Scientist: The target is a glutaredoxin domain-containing protein from Pentapetalae: MDLITNMVTEKPVVIFSKSTCCMSHSIKSLILSFGASPTVYELDEMTNGQQIERELLQMGCQPSVPAVFIGQQFIGGPQSVTSLHIRNELAPLLL

The starting nanobody, numbered sequentially like the target, is: QVQLVESGGGSVQAGGSLRLSCAASGNTFRRKDMGWFRQGPGKEREGVASIIISDGRTYYTDSVKGRFTISQDNAKNTIYLQMNSLKPEDTAMYFCAGAFLDDDDDYPYAFVFYWGRGTQVTVSS

Backbone model:
Amino acid sequence: MDLITNMVTEKPVVIFSKSTCCMSHSIKSLILSFGASPTVYELDEMTNGQQIERELLQMGCQPSVPAVFIGQQFIGGPQSVTSLHIRNELAPLLL
Amino acid sequence: QVQLVESGGGSVQAGGSLRLSCAASGNTFRRKDMGWFRQGPGKEREGVASIIISDGRTYYTDSVKGRFTISQDNAKNTIYLQMNSLKPEDTAMYFCAGAFLDDDDDYPYAFVFYWGRGTQVTVSS
């Protein structure tokens, strides 16, 4: 079973992050501004965090974090999330 | 599992001060980020101030720098927002939010953001 798939299952919003990444803070703040309650995995605090990071890179996340999933669908990193926001398409996915 | 309760809101004249509190209760074993958001009439919710609990780093939106101070009392699982030199544009519902470890998750180190109910701040000119 795919590790990432299991981590995002039954969670409306998931953010893969690192506690030291400033872009992760910006994306968290944006998603929170819509009143969402995201689940956050801090990869630098996890024993298998490097494995998860490699899997995110293989999915096309570069850099590996932040990586956002909404409704178990991979949305992407800061560029993808920002693009949806500018087009007013982010709020409907979160609400 | 976690409840956040804000207090300290109210009405004040421009130039005045208020101090908001947000107390966390429930399964509060590991807190990570906590902060304040606000939503004014007809506006989108915006981040105001945040604090990283482990090391005390703070962040403020530009419009409140020098006027607002976020702080923490870890013994009480509480954060504060000291609001000085209040302006009418600071009028908003202020919400506390924070990330806490979710023990019901199958994966350790999952932190879930929780929201408080909000407390109203009204600044009259």

Colleague: Every structure, and every verdict on whether binding rises, falls or holds, is computed rather than measured.

Scientist: What happens with K32H+A110V, in the binder's CDR1 and CDR3 loops?

Colleague: That design is predicted to bind far worse, so the starting nanobody remains the current lead. Binder K32 forms a salt bridge with target E45, and binder A110 rests against target Y41. The mutant has no reliable pose. A mostly neutral histidine could weaken the bridge, and a branched valine could crowd the tyrosine, but their effects can't be separated.

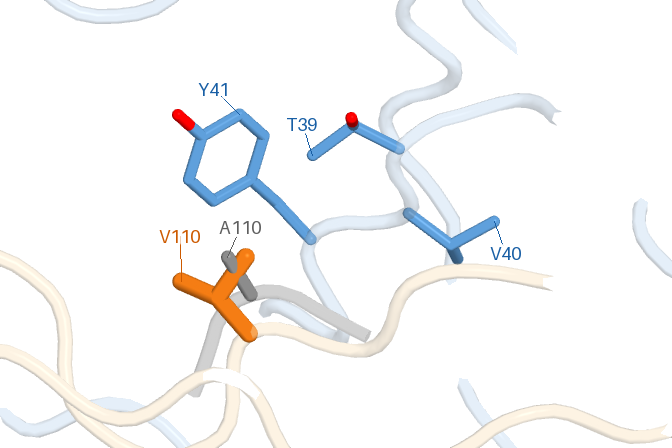
Binder A110V is shown beside target T39, V40 and Y41, with the old side chain gray, the new one orange and target residues blue. The close-ups each come from a single predicted structure, whose polar contacts are dashed; the text counts only contacts that most of the models share.

Scientist: How about Y107D+F113L, both in CDR3?

Colleague: Predicted affinity is much lower. In the current lead, binder Y107 lies against target L3, N6, M7 and Y41. Binder F113 nestles among target K28, L32, P38 and V40, while its backbone hydrogen-bonds to S37 and P38. Removing both aromatic rings probably costs too much packing, though the mutant's placement is too uncertain to show it.

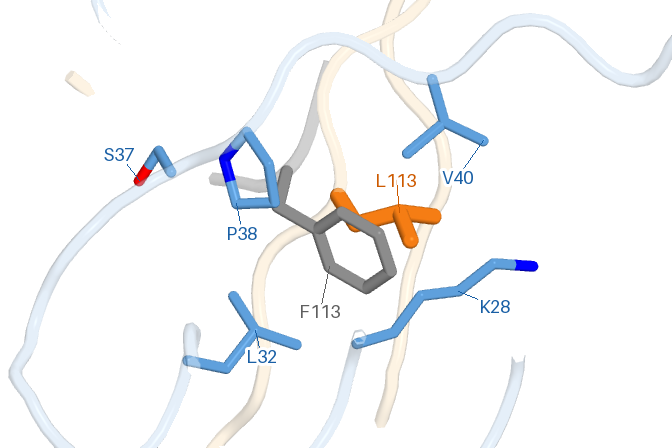
Binder F113L is shown with target K28, L32, S37, P38 and V40.

Scientist: And K32P+Y107R?

Colleague: It comes out far behind in the prediction, with no dependable binding arrangement. Proline can't replace the binder lysine's salt bridge to target E45, and it restricts the loop's backbone. Arginine brings a positive charge to where the tyrosine covers a partly nonpolar patch around target M7. Either could be responsible.

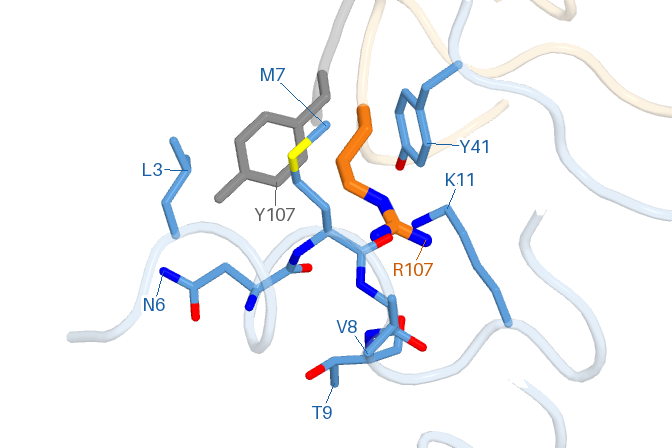
Binder Y107R is laid onto the earlier design's pose, beside target L3, N6, M7, V8, T9, K11 and Y41.

Scientist: What does F111L+F113E do in CDR3?

Colleague: It is predicted to destabilize the complex severely. Binder F111 pairs backbone to backbone with target V40, on a strand, and leans on E42. No trustworthy pose emerges for the mutant. Burying glutamate where binder F113 meets target L32, P38 and V40 would plausibly be costly, but the leucine may contribute too.

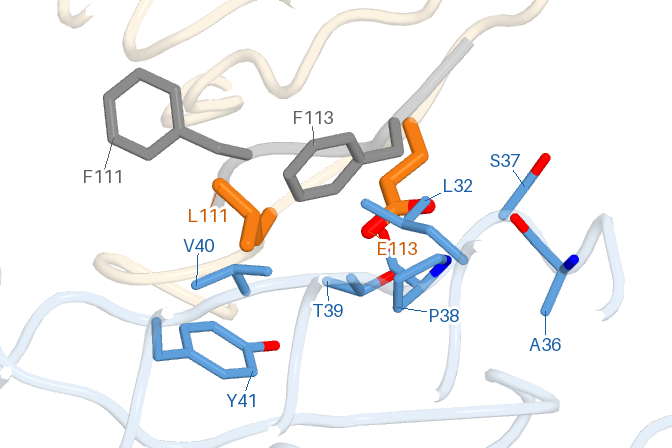
Binder F111L+F113E is laid onto the earlier design's pose, near target L32 and the stretch from A36 to Y41.

Scientist: What about S50V+D105N, in CDR2 and CDR3?

Colleague: The pair is expected to hurt badly. Binder S50 only grazes target H25, while binder D105 makes a salt bridge with target K11. Valine removes a hydroxyl and asparagine removes a charge. The mutant can't be placed with confidence, so the contacts don't reveal which loss matters.

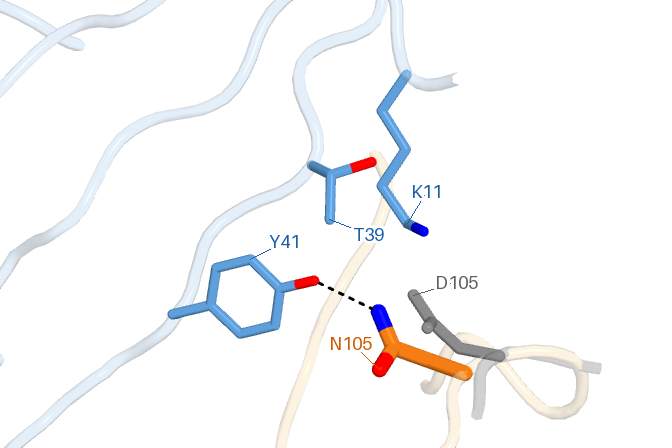
Binder D105N appears with target K11, T39 and Y41.

Scientist: And Y107H alone?

Colleague: This design is predicted to bind better and becomes the current lead. Binder H107 keeps the tyrosine's packing against target N6 and M7, gives up L3 and Y41, and adds a hydrogen bond to the backbone of N6. A compact ring with hydrogen-bonding nitrogens seems to suit this helical stretch, covering its surface while also engaging its main chain.

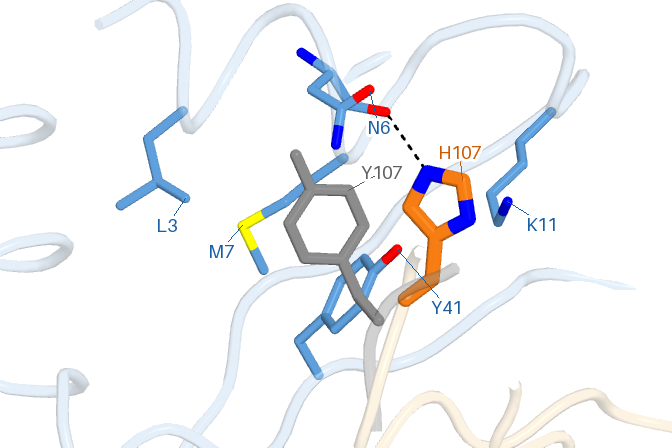
Binder Y107H is shown among target L3, N6, M7, K11 and Y41.

Scientist: With H107 in place, what does Y59N do in CDR2?

Colleague: Predicted affinity is far lower. Binder Y59 sits against target H25, whereas the shorter asparagine makes no lasting contact. Elsewhere, binder D33 loses its salt bridge to target K28, and binder F37 leaves target S33. New bridges from binder K32 to target E42 and binder D102 to target K11 don't compensate. The tyrosine ring probably helps seat the binder along this target helix.

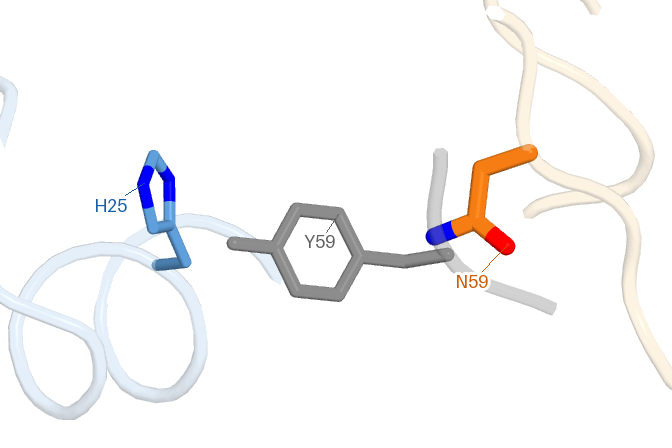
Binder Y59N is shown next to target H25.

Scientist: Suppose it comes with a CDR1 mutation, as D33W+Y59N?

Colleague: That also falls far behind the current lead in the prediction. Binder D33 bridges to target K28, although it lies near the like-charged target E42. Tryptophan removes both attraction and repulsion, and neither new residue holds a steady contact. Binder F113 also loses its packing against K28. Since Y59N alone is already a large predicted setback, the tryptophan's share is unclear.

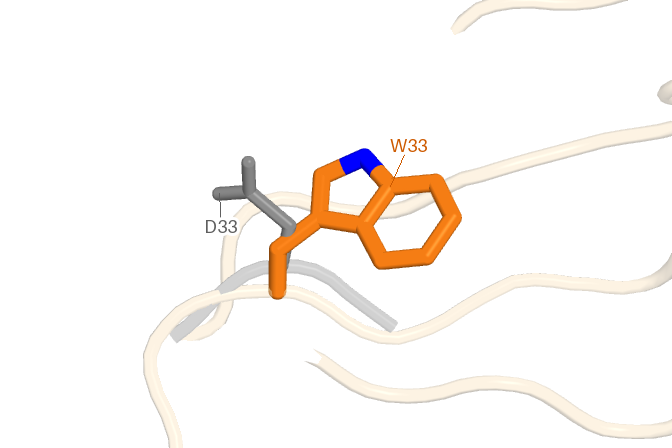
Binder D33W is shown with the old binder laid onto the new pose and no target residue close enough to draw.

Scientist: How does F111L fare by itself?

Colleague: It is predicted to bind much worse, and no convincing pose remains. In the current lead, binder F111 contributes a backbone hydrogen bond to target V40, which leucine could make too, so that contact doesn't explain the result. Perhaps the ring holds CDR3 in the shape needed to meet the target's strand.

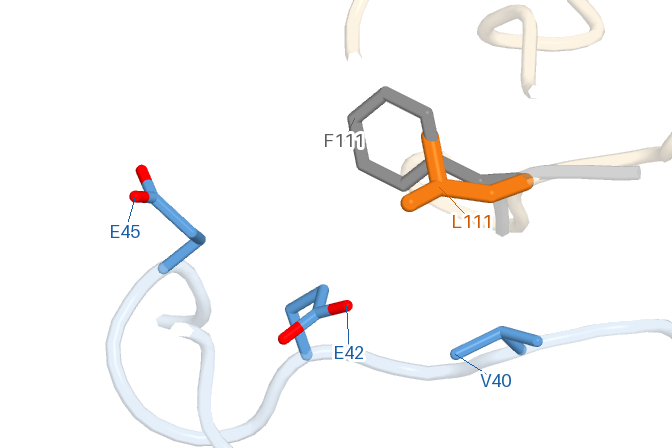
Binder F111L appears with target V40, E42 and E45.

Scientist: And its neighbour, V112T?

Colleague: That mutation is expected to hurt a great deal. Binder V112 just brushes target P38 and T39. The similarly shaped threonine gains a hydrogen bond to T39, but binder R57 and H107 lose theirs to the target backbone at S19 and N6, respectively. The new bond may shift the binder at the expense of contacts farther away.

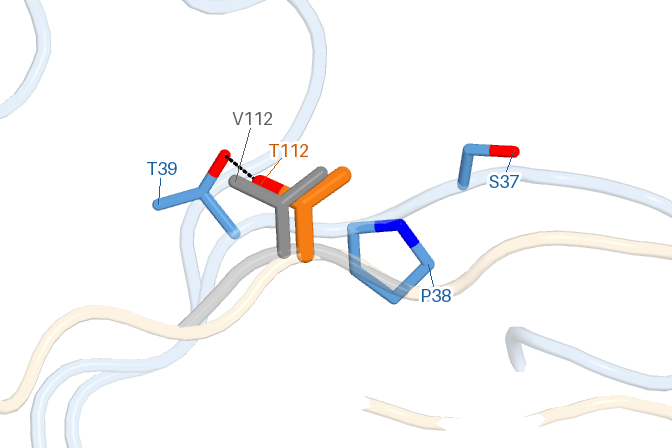
Binder V112T is shown alongside target S37, P38 and T39.

Scientist: What comes of Y109L+F113Y in CDR3?

Colleague: It comes out ahead in the prediction and takes over as the current lead. Binder Y109 rests on target M46, while leucine only skims Y41, E45 and M46. Binder Y113 preserves the backbone hydrogen bonds and the packing, except against target K28. Binder K32 gains packing against target E42, and binder D33 loses both its K28 bridge and its unfavourable closeness to E42. These mixed changes don't clearly explain the gain, and neither mutation can take sole credit.

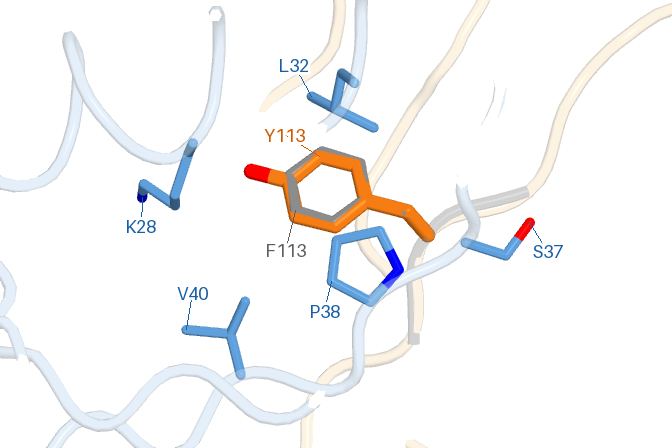
Binder F113Y is shown with target K28, L32, S37, P38 and V40.

Scientist: What about adding S50T+D105A?

Colleague: Predicted affinity is higher, and both mutations carry forward. Binder T50 settles against target H25, which serine scarcely reaches. Binder D105 has no persistent target contact by this stage, and neither does alanine, so no steady salt bridge is sacrificed. Threonine's extra methyl group, with the hydroxyl retained, may improve the fit, though removing charge from an acidic loop could also help.

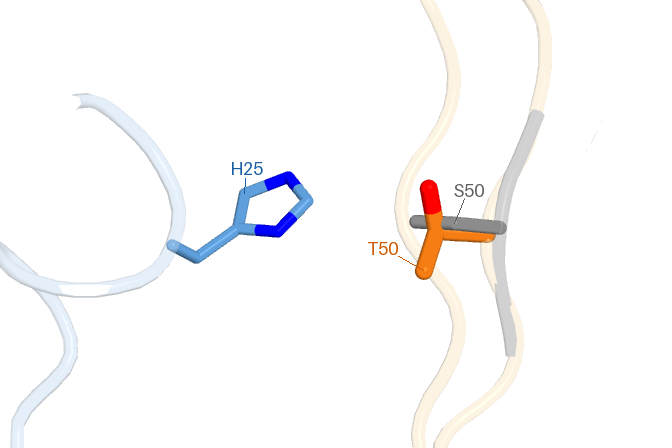
Binder S50T appears beside target H25.

Scientist: And L109H+Y113F, which puts phenylalanine back?

Colleague: Together they are predicted to stabilize the complex, making this the current lead. Binder L109 by now lies against target M46. Histidine keeps that contact and adds both packing and a hydrogen bond with target E45, a reasonable match for a site that is part greasy and part acidic. Binder F113 regains target K28, and the salt bridge from binder D33 to K28 returns. The benefit could come from either position.

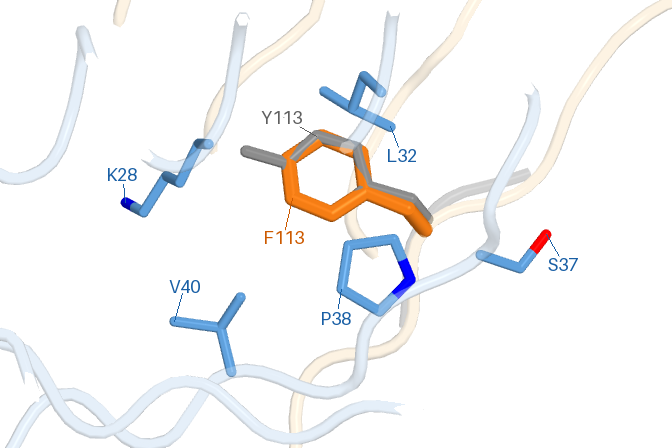
Binder Y113F is shown among target K28, L32, S37, P38 and V40.

Scientist: How does T50H+Y59S do in CDR2?

Colleague: It is predicted to bind far worse. Binder T50 and Y59 both press against target H25, and neither replacement keeps a stable contact. The bridge from binder D33 to target K28 and the packing of binder F37 on target S33 disappear, although binder R45 picks up S33. The resemblance to Y59N suggests that losing the tyrosine matters, without clearing the histidine.

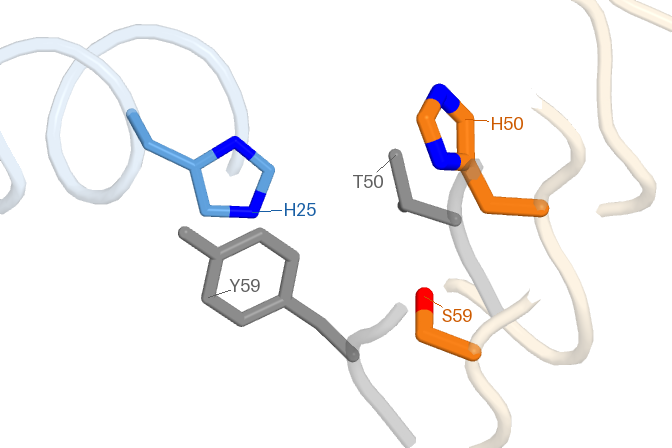
Binder T50H+Y59S is shown with target H25.

Scientist: What happens with D33G+H109F?

Colleague: Predicted affinity is much lower, and the binder has no well-defined position. Glycine can't form binder D33's salt bridge with target K28 and may loosen CDR1. Phenylalanine can't supply binder H109's hydrogen bond to target E45. Losing either polar contact, or both, could account for it.

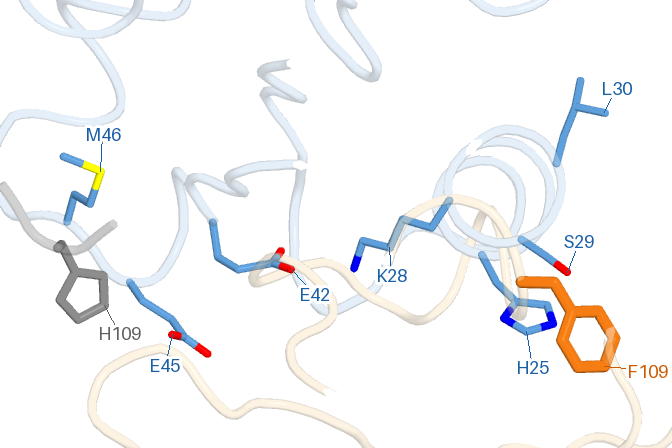
Binder H109F is laid onto the earlier design's pose, with target residues including H25, K28, E42, E45 and M46.

Scientist: And D106S+A110K in CDR3?

Colleague: This pair is predicted to destabilize the complex greatly. Binder D106 makes only glancing contact with target N6 and M7, while binder A110 fits against target Y41. There is no credible mutant pose to inspect. Lysine, like valine earlier, may be too large for the alanine's place, but each comes with another mutation, so that remains a guess.

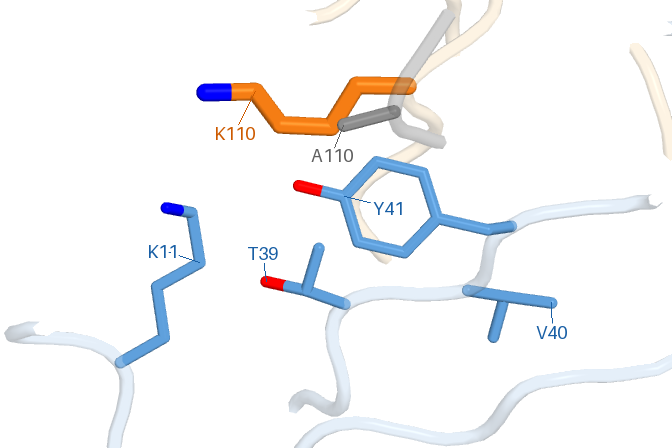
Binder A110K appears near target K11, T39, V40 and Y41.

Scientist: What about Y59S+H109F?

Colleague: It comes out a long way behind in the prediction. Binder S59 loses the tyrosine's hold on target H25. Binder F109 only brushes target V40, E45 and M46, without the histidine's hydrogen bond. Binder T50, D33 and F37 also let go of target H25, K28 and S33, respectively, and a new salt bridge from binder D104 to target K11 doesn't make up the difference. Both mutations plausibly contribute.

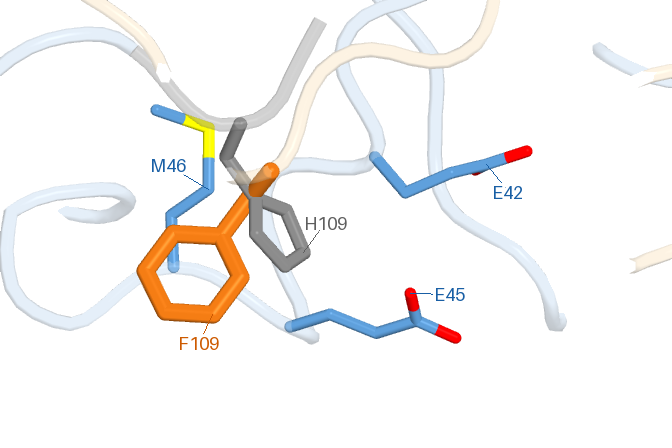
Binder H109F is shown beside target E42, E45 and M46.

Scientist: Which design is best overall?

Colleague: The current lead, which differs from the start by S50T+D105A+Y107H+Y109H. It is predicted to bind far better than the starting nanobody, and its interface is modelled with confidence. Its sequence is: QVQLVESGGGSVQAGGSLRLSCAASGNTFRRKDMGWFRQGPGKEREGVATIIISDGRTYYTDSVKGRFTISQDNAKNTIYLQMNSLKPEDTAMYFCAGAFLDDDADHPHAFVFYWGRGTQVTVSS

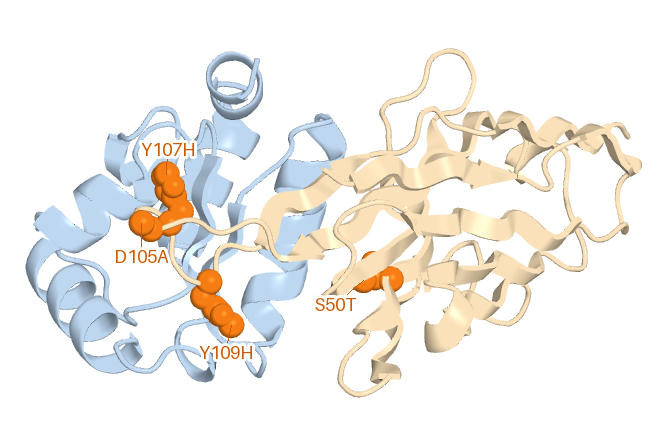
The whole final complex has the target in pale blue and the binder in pale orange, with side chains that differ from the start as orange spheres.

Scientist: So what does this target want from a binder?

Colleague: The predictions favor a CDR3 whose backbone pairs with target P38 and V40, through binder F113 and F111. They favor phenylalanine at 111 and an aromatic ring at 113, where tyrosine is also accommodated. Binder framework residues F37 and W115 add nonpolar cover over target L32.

Around that core, they favor binder histidines that both pack and hydrogen-bond: H107 bonding to the target backbone at N6 and T9, and H109 to target E45. Charges are matched, with binder R30 and K32 facing target E45, and binder D33 facing target K28, although one improved design lacks that bridge. Binder Y59 and T50 cover target H25, while binder R57 bonds to the backbone of target S19.

The clearest things to avoid in the binder are Y59N, F111L and V112T, each predicted to hurt greatly on its own. Charge at 107 or 113, bulk at 110 and phenylalanine at 109 also look unfavourable, though only from paired mutations. Overall, the predictions favor new polar contacts that leave the surrounding fit intact.